Student: The target is a plasmid stabilization protein from Alphaproteobacteria: MADIIVSQQAEDDFERLWRTIALDNDDAADRLLRAINVKIERLRIFPEIGRARDDLRPGARGLVHGSYLILYEYDAARDVVTIVTVVEGMRDLDRLF

The starting binder is an antibody Fv, numbered sequentially along each chain: VH: QVQLQESGPGLVKPSETLSLTCTVSGFSVSGNELHWVRQAPGKGLEWLGVIYYNGRTNYNTPFTSRLTISVDTSKNQFSLKLSSVTAADTAVYYCARELSKALLHWGQGTLVTVSS VL: EIVLTQSPDFQSVTPKEKVTITCRASQSVSERLHWYQQKPDQSPKLLIKHADMLDSGIPSRFSGSGSGTDFTLTINSLEAEDAATYYCQQGKSLPSTFGQGTKLEIK

The two are predicted to dock like this:
Amino acid sequence: MADIIVSQQAEDDFERLWRTIALDNDDAADRLLRAINVKIERLRIFPEIGRARDDLRPGARGLVHGSYLILYEYDAARDVVTIVTVVEGMRDLDRLF
Amino acid sequence: QVQLQESGPGLVKPSETLSLTCTVSGFSVSGNELHWVRQAPGKGLEWLGVIYYNGRTNYNTPFTSRLTISVDTSKNQFSLKLSSVTAADTAVYYCARELSKALLHWGQGTLVTVSS
Amino acid sequence: EIVLTQSPDFQSVTPKEKVTITCRASQSVSERLHWYQQKPDQSPKLLIKHADMLDSGIPSRFSGSGSGTDFTLTINSLEAEDAATYYCQQGKSLPSTFGQGTKLEIK
Repeated sequence: MADIIVSQQAEDDFERLWRTIALDNDDAADRLLRAINVKIERLRIFPEIGRARDDLRPGARGLVHGSYLILYEYDAARDVVTIVTVVEGMRDLDRLF
Repeated sequence: QVQLQESGPGLVKPSETLSLTCTVSGFSVSGNELHWVRQAPGKGLEWLGVIYYNGRTNYNTPFTSRLTISVDTSKNQFSLKLSSVTAADTAVYYCARELSKALLHWGQGTLVTVSS
Repeated sequence: EIVLTQSPDFQSVTPKEKVTITCRASQSVSERLHWYQQKPDQSPKLLIKHADMLDSGIPSRFSGSGSGTDFTLTINSLEAEDAATYYCQQGKSLPSTFGQGTKLEIK
């Protein structure tokens, strides 16, 4: 099974997303993070299941949850998945370029 | 790379004020929830308090009259002051950063001994 | 204040065995229950957040479960490096509180 590493950028992204939703509903914020975590945990077994997203970042793959894109990279030699960033829709894409 | 580092005197006399500073790198003290936790020798973890991104604080009940947590954004530091200490305040003191309601990033800890 | 009671306080375990540690809250904390590992002379390390979410880099032999008042940390096949003290922490209500700790030693 692959190891999952969450980058500092992705940790900051998860915190930002959590805070934004928690302004209205803490439970909804918790549910979103849990749902995203379920998709990320699948990468332990299926690290290449995400669609290739070299258009956004060379070597990247993406998982989609609702309006959120989870961008990650897989190092097959080390069997390591690195969660690079989490973005919402088109407005967050500027951070990738 | 995220780092937190506690600093301050390792020895404090009874009745004086214990003062510690946590210096952080890899993130800004602004916009973060920052905690102090302590551990007496051979004992469990005890939560002391938090300072929120907006400057509000919340302290554990036994410490509400003695504890002050504050932030210095210009130095990227946050601090702890605990007044009127006794031998019962001897502990390793940790600073920690909250992410998503869990304490993800911890300092290495610093031992403070309260002794005459 | 929410009291967290861990069980057992201490357990001597054999490598490769399955280990189960429980944390019981005096009132519901929903899923805001987190697990930390602490080795001697080290800082606590987050293992599991929100009852069942493994933190970055944590081996999959660790798992968590529970909601409300009853929570479990499981180590499916104990390794020698898992000898440590484990703490639960609730982040639902202020003041935040920790369980008293569970020490695991290798036989």

Where do they meet?

Tutor: Mostly along the target's helices. Every structure and binding effect we discuss is a computed prediction rather than a measurement. The heavy chain faces target Glu11, Asp12, Glu15, Trp18 and Arg19, largely through CDR-H3. The light chain covers target Asp26, Asp30, Leu33, Arg34 and Asn37, and reaches a strand at Ile4 to Val6. We compare each variant with the baseline, the best design so far.

Student: Would you expect light-chain E31I to bind less well than the start?

Tutor: Yes, weaker binding is predicted. Glu31 in CDR-L1 forms a salt bridge with target Arg34. Isoleucine has no charge to offer, which may explain why the variant cannot be placed reliably on the target.

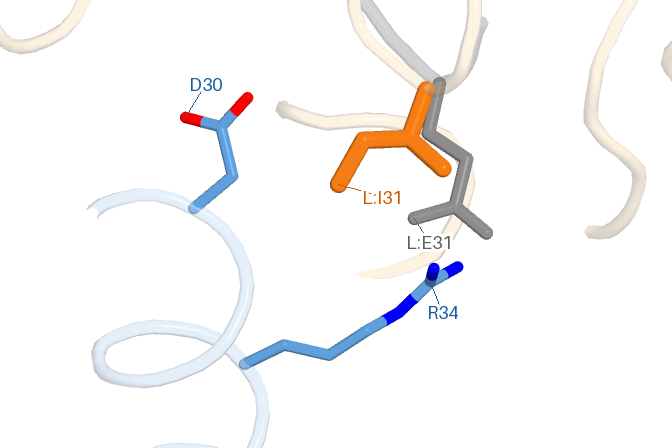
Light-chain E31I near target Asp30 and Arg34, with the old side chain gray, the new one orange and target residues blue. Only one of the repeated predictions is pictured each time, with dashes for its possible hydrogen bonds; a bond that most other predictions lack is treated as absent in the text.

Student: How would you characterise heavy-chain E33D/R97Y?

Tutor: Favourable: predicted binding improves, and this becomes the baseline. In CDR-H1, the shorter Asp33 keeps the salt bridge to target Arg19. At the base of CDR-H3, Tyr97 gives up arginine's bridge to target Asp12 and only grazes Glu15. Heavy-chain Ser100 gains packing against target Trp18, as does light-chain Arg32 against target Asp26. The changes come together, so neither can take the credit alone.

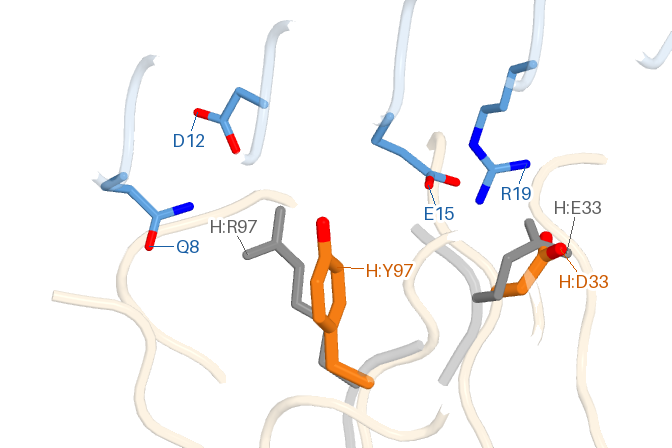
Heavy-chain E33D/R97Y with target Gln8, Asp12, Glu15 and Arg19.

Student: Say we add heavy-chain L99Y. Gain, loss or no real change?

Tutor: A large predicted loss. Leu99 in CDR-H3 rests against target Glu15, and with tyrosine no dependable binding arrangement emerges. The aromatic ring may fit poorly against this helix.

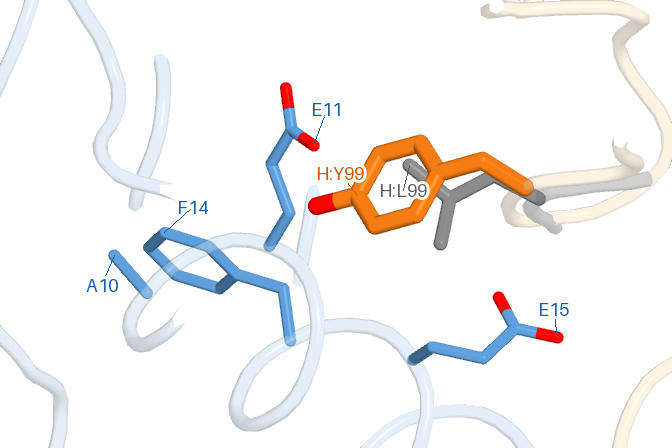
Heavy-chain L99Y with target Glu11, Phe14 and Glu15.

Student: Should light-chain R32N weaken binding?

Tutor: Yes, much weaker binding is expected. Arg32 in CDR-L1 lies against target Asp26 and forms salt bridges with Asp26 and Asp30. Short, neutral asparagine probably cannot serve that acidic patch, and the complex becomes uncertain.

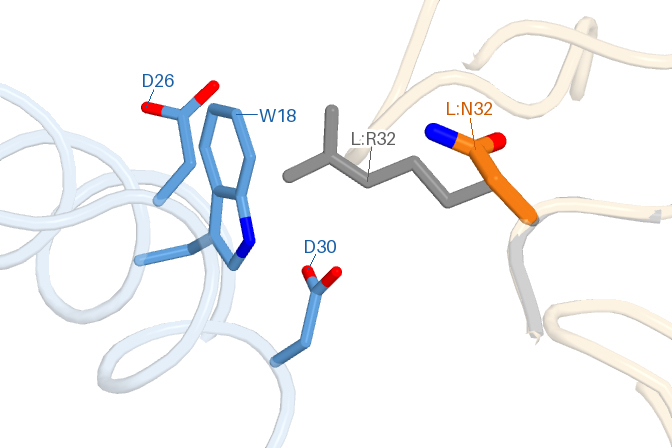
Light-chain R32N, overlaid on the earlier design's pose, with target Trp18, Asp26 and Asp30.

Student: What is the effect of light-chain H50S?

Tutor: Very unfavourable: predicted binding suffers badly, with no clear placement on the target. His50 in CDR-L2 hydrogen-bonds to target Arg34 through its own backbone. Serine has that backbone too, so this contact doesn't explain the loss.

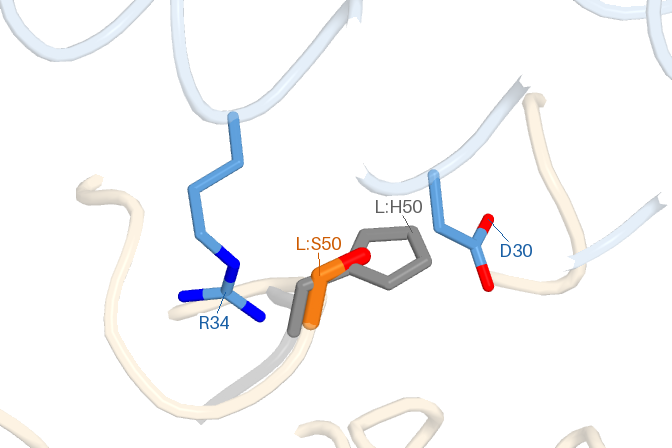
Light-chain H50S with target Asp30 and Arg34.

Student: Suppose we make heavy-chain L104D. Gain, loss or neither?

Tutor: A steep computed loss. Leu104 in CDR-H3 just brushes target Glu11. Aspartate would put a negative charge near that acid, so repulsion is plausible, though the variant's structure is too uncertain to show it.

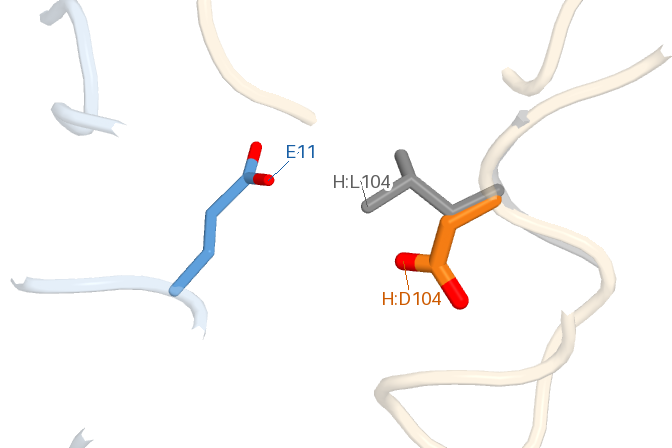
Heavy-chain L104D, overlaid on the earlier design's pose, with target Glu11.

Student: Would light-chain M53L bind less well than the baseline?

Tutor: Yes, far less well in the prediction, and without a settled pose. Met53 in CDR-L2 lies across target Leu33, Arg34 and Asn37. Leucine is also hydrophobic, but its branched shape may not follow that surface as flexible methionine does.

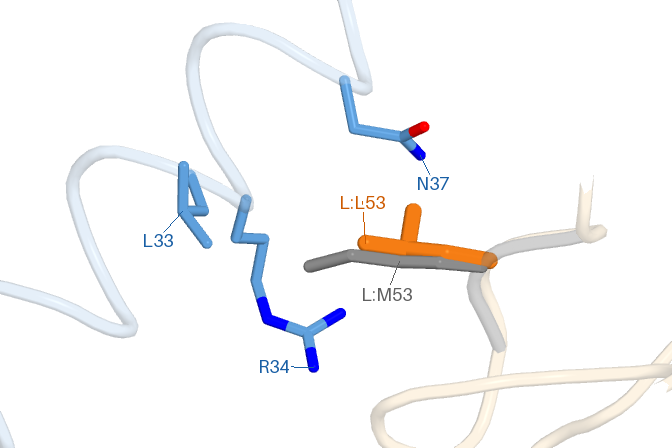
Light-chain M53L, overlaid on the earlier design's pose, with target Leu33, Arg34 and Asn37.

Student: How does heavy-chain S100G affect binding?

Tutor: Predicted binding suffers greatly. Ser100 in CDR-H3 hydrogen-bonds to target Glu15 through backbone and side chain, and sits against Trp18. Glycine removes the side chain and may loosen the loop, leaving no trustworthy complex.

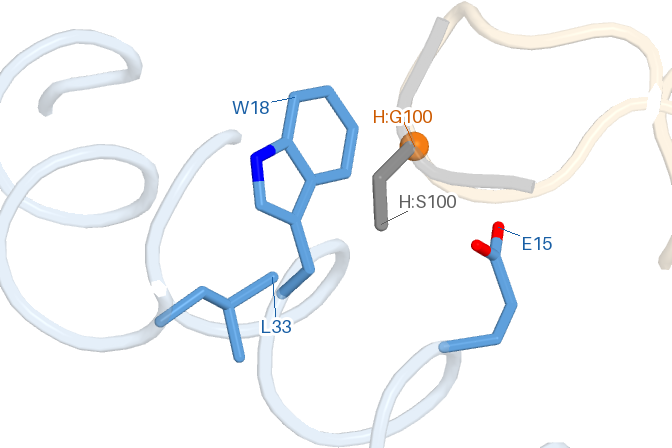
Heavy-chain S100G with target Glu15, Trp18 and Leu33.

Student: Say we introduce heavy-chain D33N. Which way does binding move?

Tutor: No real change is predicted, so the baseline keeps Asp33. The salt bridge to target Arg19 gives way to a glancing contact. Meanwhile the backbone of heavy-chain Gly31 gains a hydrogen bond to that arginine, and light-chain Arg32 gains one to the backbone of target Asp26. These may compensate.

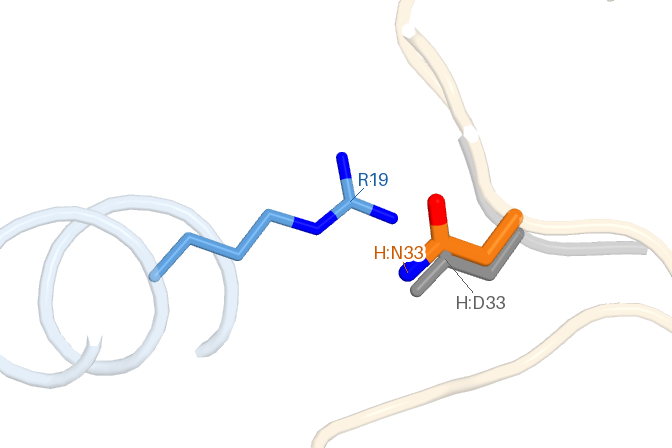
Heavy-chain D33N with target Arg19.

Student: Would you anticipate weaker binding from light-chain H50Y?

Tutor: Yes, much weaker binding is predicted. The arrangement in which His50's backbone bonds to target Arg34 has no reliable counterpart. Since both smaller serine and larger tyrosine fare badly, histidine's particular size and polarity may matter.

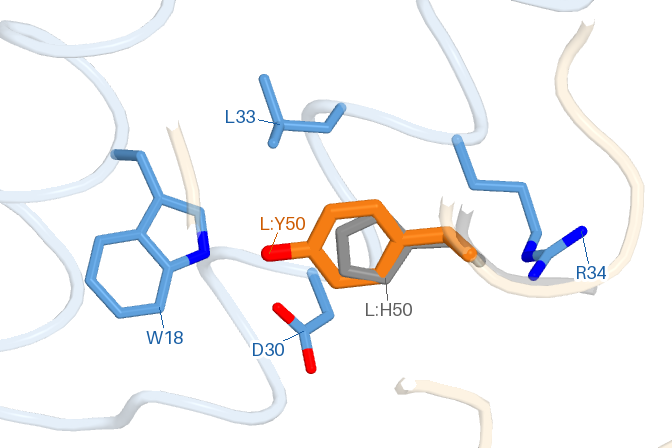
Light-chain H50Y with target Trp18, Asp30, Leu33 and Arg34.

Student: How would you describe heavy-chain D33I?

Tutor: Unfavourable: modelled binding declines. Isoleucine only skims target Arg19, losing the salt bridge. Heavy-chain Gly31 and Tyr53 gain contact with that arginine, and Leu99 with target Glu11. However, heavy-chain Ser100 loses its packing against target Trp18, as does light-chain Arg32 against target Asp26. Given that asparagine is tolerated, polarity seems more important here than charge.

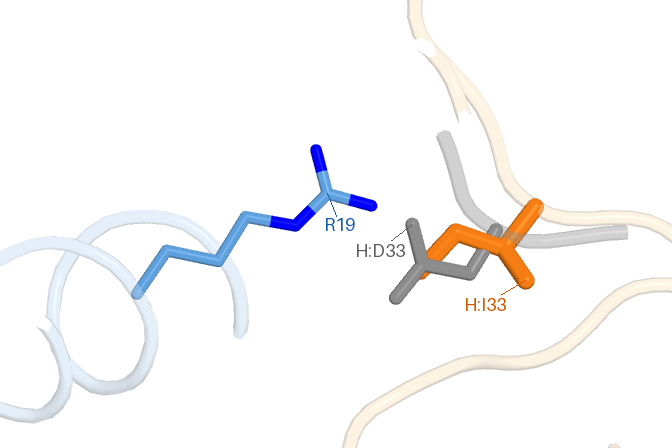
Heavy-chain D33I with target Arg19.

Student: With heavy-chain S100F, do we gain, lose or stay level?

Tutor: We lose heavily in the prediction, and the pose is unresolved. Phenylalanine lacks serine's hydroxyl for target Glu15 and probably crowds the space beside Trp18.

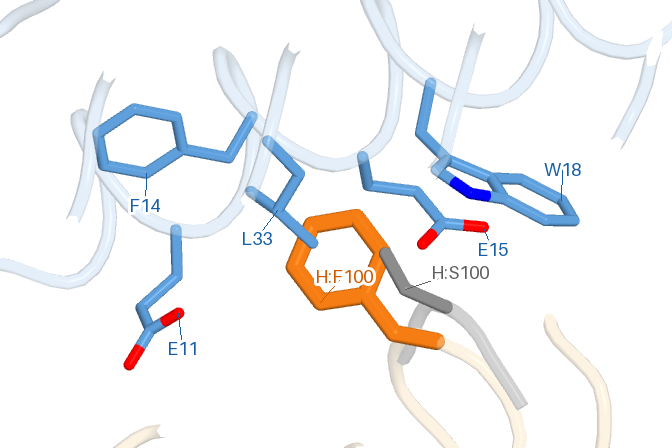
Heavy-chain S100F with target Phe14, Glu15 and Trp18.

Student: Is light-chain E31W expected to bind less well?

Tutor: Yes, far weaker binding is expected, with no convincing fit. Like isoleucine, tryptophan removes the acid that pairs with target Arg34, and its bulk may add to the cost.

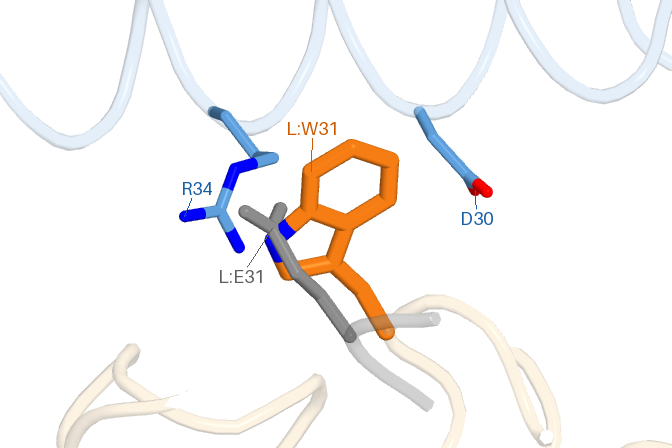
Light-chain E31W with target Asp30 and Arg34.

Student: What is the effect of heavy-chain L99T/light-chain D55H?

Tutor: Strongly unfavourable for predicted binding, and the complex is poorly defined. Threonine may not reproduce leucine's packing against target Glu15. Light-chain Asp55 in CDR-L2 has no consistent target contact but could support its loop. Either change could be responsible.

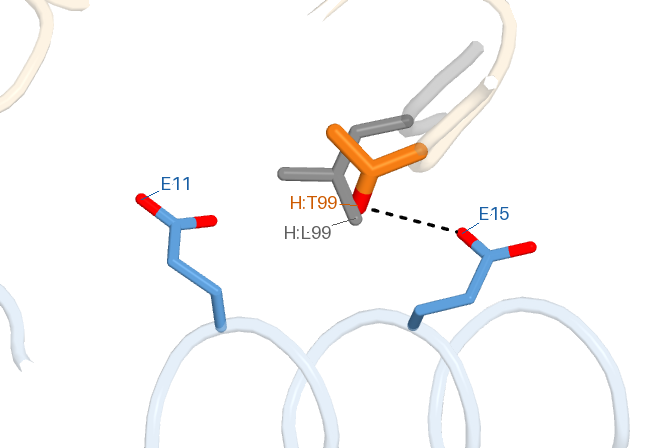
Heavy-chain L99T with target Glu11 and Glu15.

Student: Suppose we build heavy-chain S100H/light-chain H50K. Gain, loss or neither?

Tutor: A large predicted loss, with no reliable structure. Histidine replaces the small serine beside target Glu15 and Trp18, while lysine brings positive charge to the position bonded to target Arg34. Crowding and repulsion are both plausible, but this pair cannot separate them.

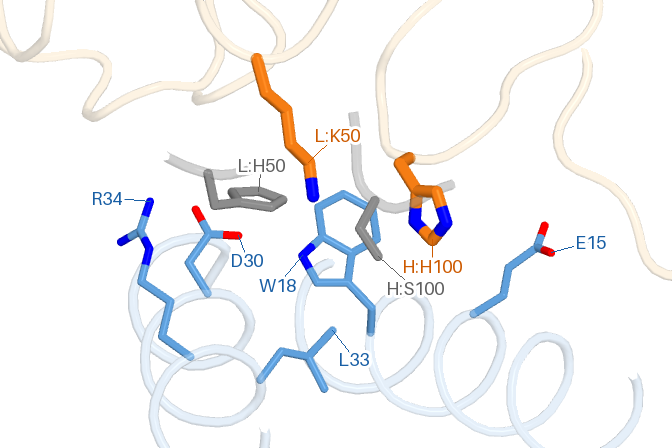
Heavy-chain S100H/light-chain H50K with target Glu15, Trp18, Asp30 and Arg34.

Student: Would heavy-chain L104V bind less well than the baseline?

Tutor: No, much better binding is predicted, and it becomes the new baseline. Valine, like leucine, hardly meets target Glu11. The gains lie elsewhere: heavy-chain Leu99 and His105 now press against that glutamate, and the backbone of heavy-chain Gly26 hydrogen-bonds to target Gln8. A smaller side chain that stays hydrophobic may let CDR-H3 settle closer.

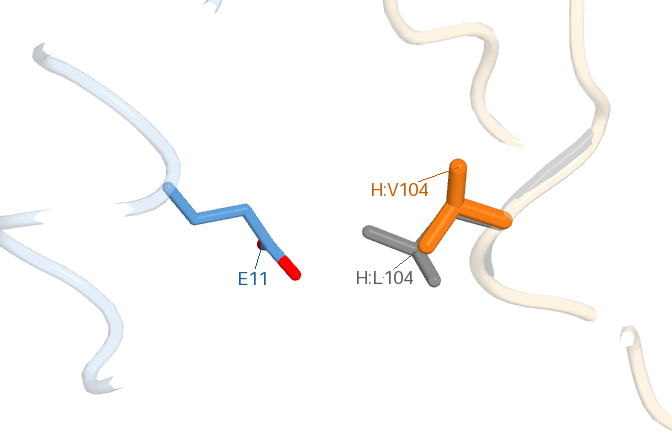
Heavy-chain L104V with target Glu11.

Student: How would you characterise heavy-chain S100N/light-chain L54W?

Tutor: Very unfavourable: computed binding drops sharply, and the placement becomes doubtful. Asparagine may disturb serine's fit against target Glu15 and Trp18. Light-chain Leu54 in CDR-L2 only brushes target Glu41 and Arg44, where tryptophan may be too large. Neither change can be blamed alone.

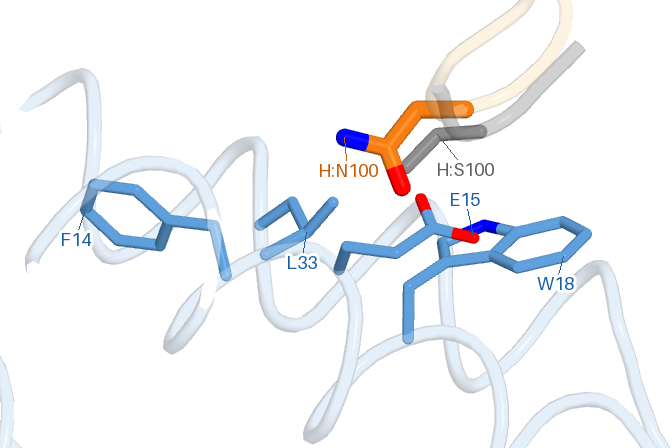
Heavy-chain S100N with target Phe14, Glu15, Trp18 and Leu33.

Student: Say we make heavy-chain Y97K. Gain, loss or no real change?

Tutor: A predicted gain, so it becomes the baseline. Neither tyrosine nor lysine holds a lasting target contact here. The bond from heavy-chain Gly26 to target Gln8 disappears, as does the side-chain bond from heavy-chain Ser100 to target Glu15. The contacts don't explain the improvement.

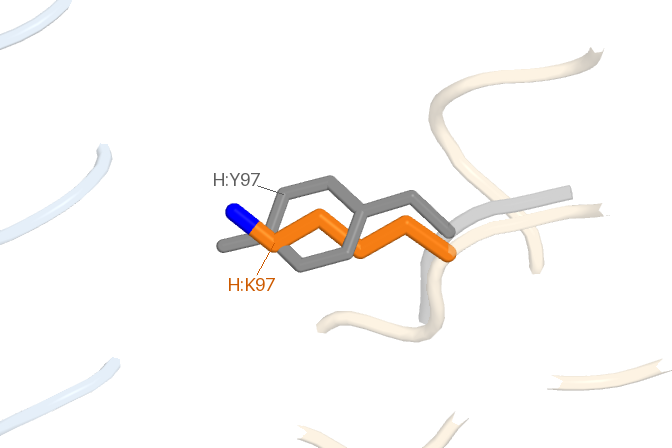
Heavy-chain Y97K, with no target residue close enough to draw.

Student: Which design is best overall?

Tutor: The one carrying heavy-chain E33D/R97K/L104V relative to the start. It has a confidently modelled interface and far better predicted binding than the starting design: VH: QVQLQESGPGLVKPSETLSLTCTVSGFSVSGNDLHWVRQAPGKGLEWLGVIYYNGRTNYNTPFTSRLTISVDTSKNQFSLKLSSVTAADTAVYYCAKELSKALVHWGQGTLVTVSS VL: EIVLTQSPDFQSVTPKEKVTITCRASQSVSERLHWYQQKPDQSPKLLIKHADMLDSGIPSRFSGSGSGTDFTLTINSLEAEDAATYYCQQGKSLPSTFGQGTKLEIK

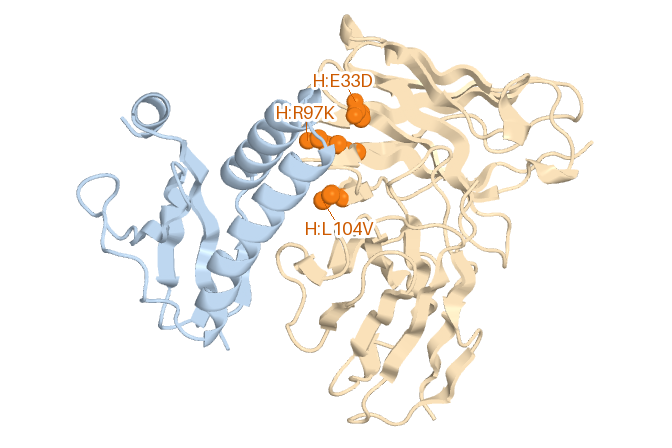
The final complex, with the target pale blue, the binder pale orange and side chains that differ from the start as orange spheres.

Student: So what does this target want from a binder?

Tutor: On the heavy chain, the predictions favour a small polar residue at 33, facing target Arg19, and a closely fitted CDR-H3. There Leu99 covers target Glu11 and Glu15, His105 bonds to target Glu11, and Ser100 bonds through its backbone to target Glu15 while joining Lys101 against target Trp18. Compact, hydrophobic Val104 and positive Lys97 are preferred despite little direct contact.

On the light chain, they favour complementary charges: Arg32 for target Asp26 and Asp30, and Glu31 beside target Arg34. His50 is best kept by target Arg34, and flexible Met53 over target Leu33 and Asn37. Light-chain Asp52 and Lys92 also form salt bridges with target Arg34 and Asp27 respectively, and light-chain Ser56 and Gly57 bond to the target strand's backbone, though no variant tests them.

The predictions argue against aromatic bulk at heavy-chain 99 or 100, glycine at 100, an acid at 104 and a hydrophobic residue at 33. On the light chain, they argue against removing the charges at 31 or 32, or reshaping the side chains at 50 or 53.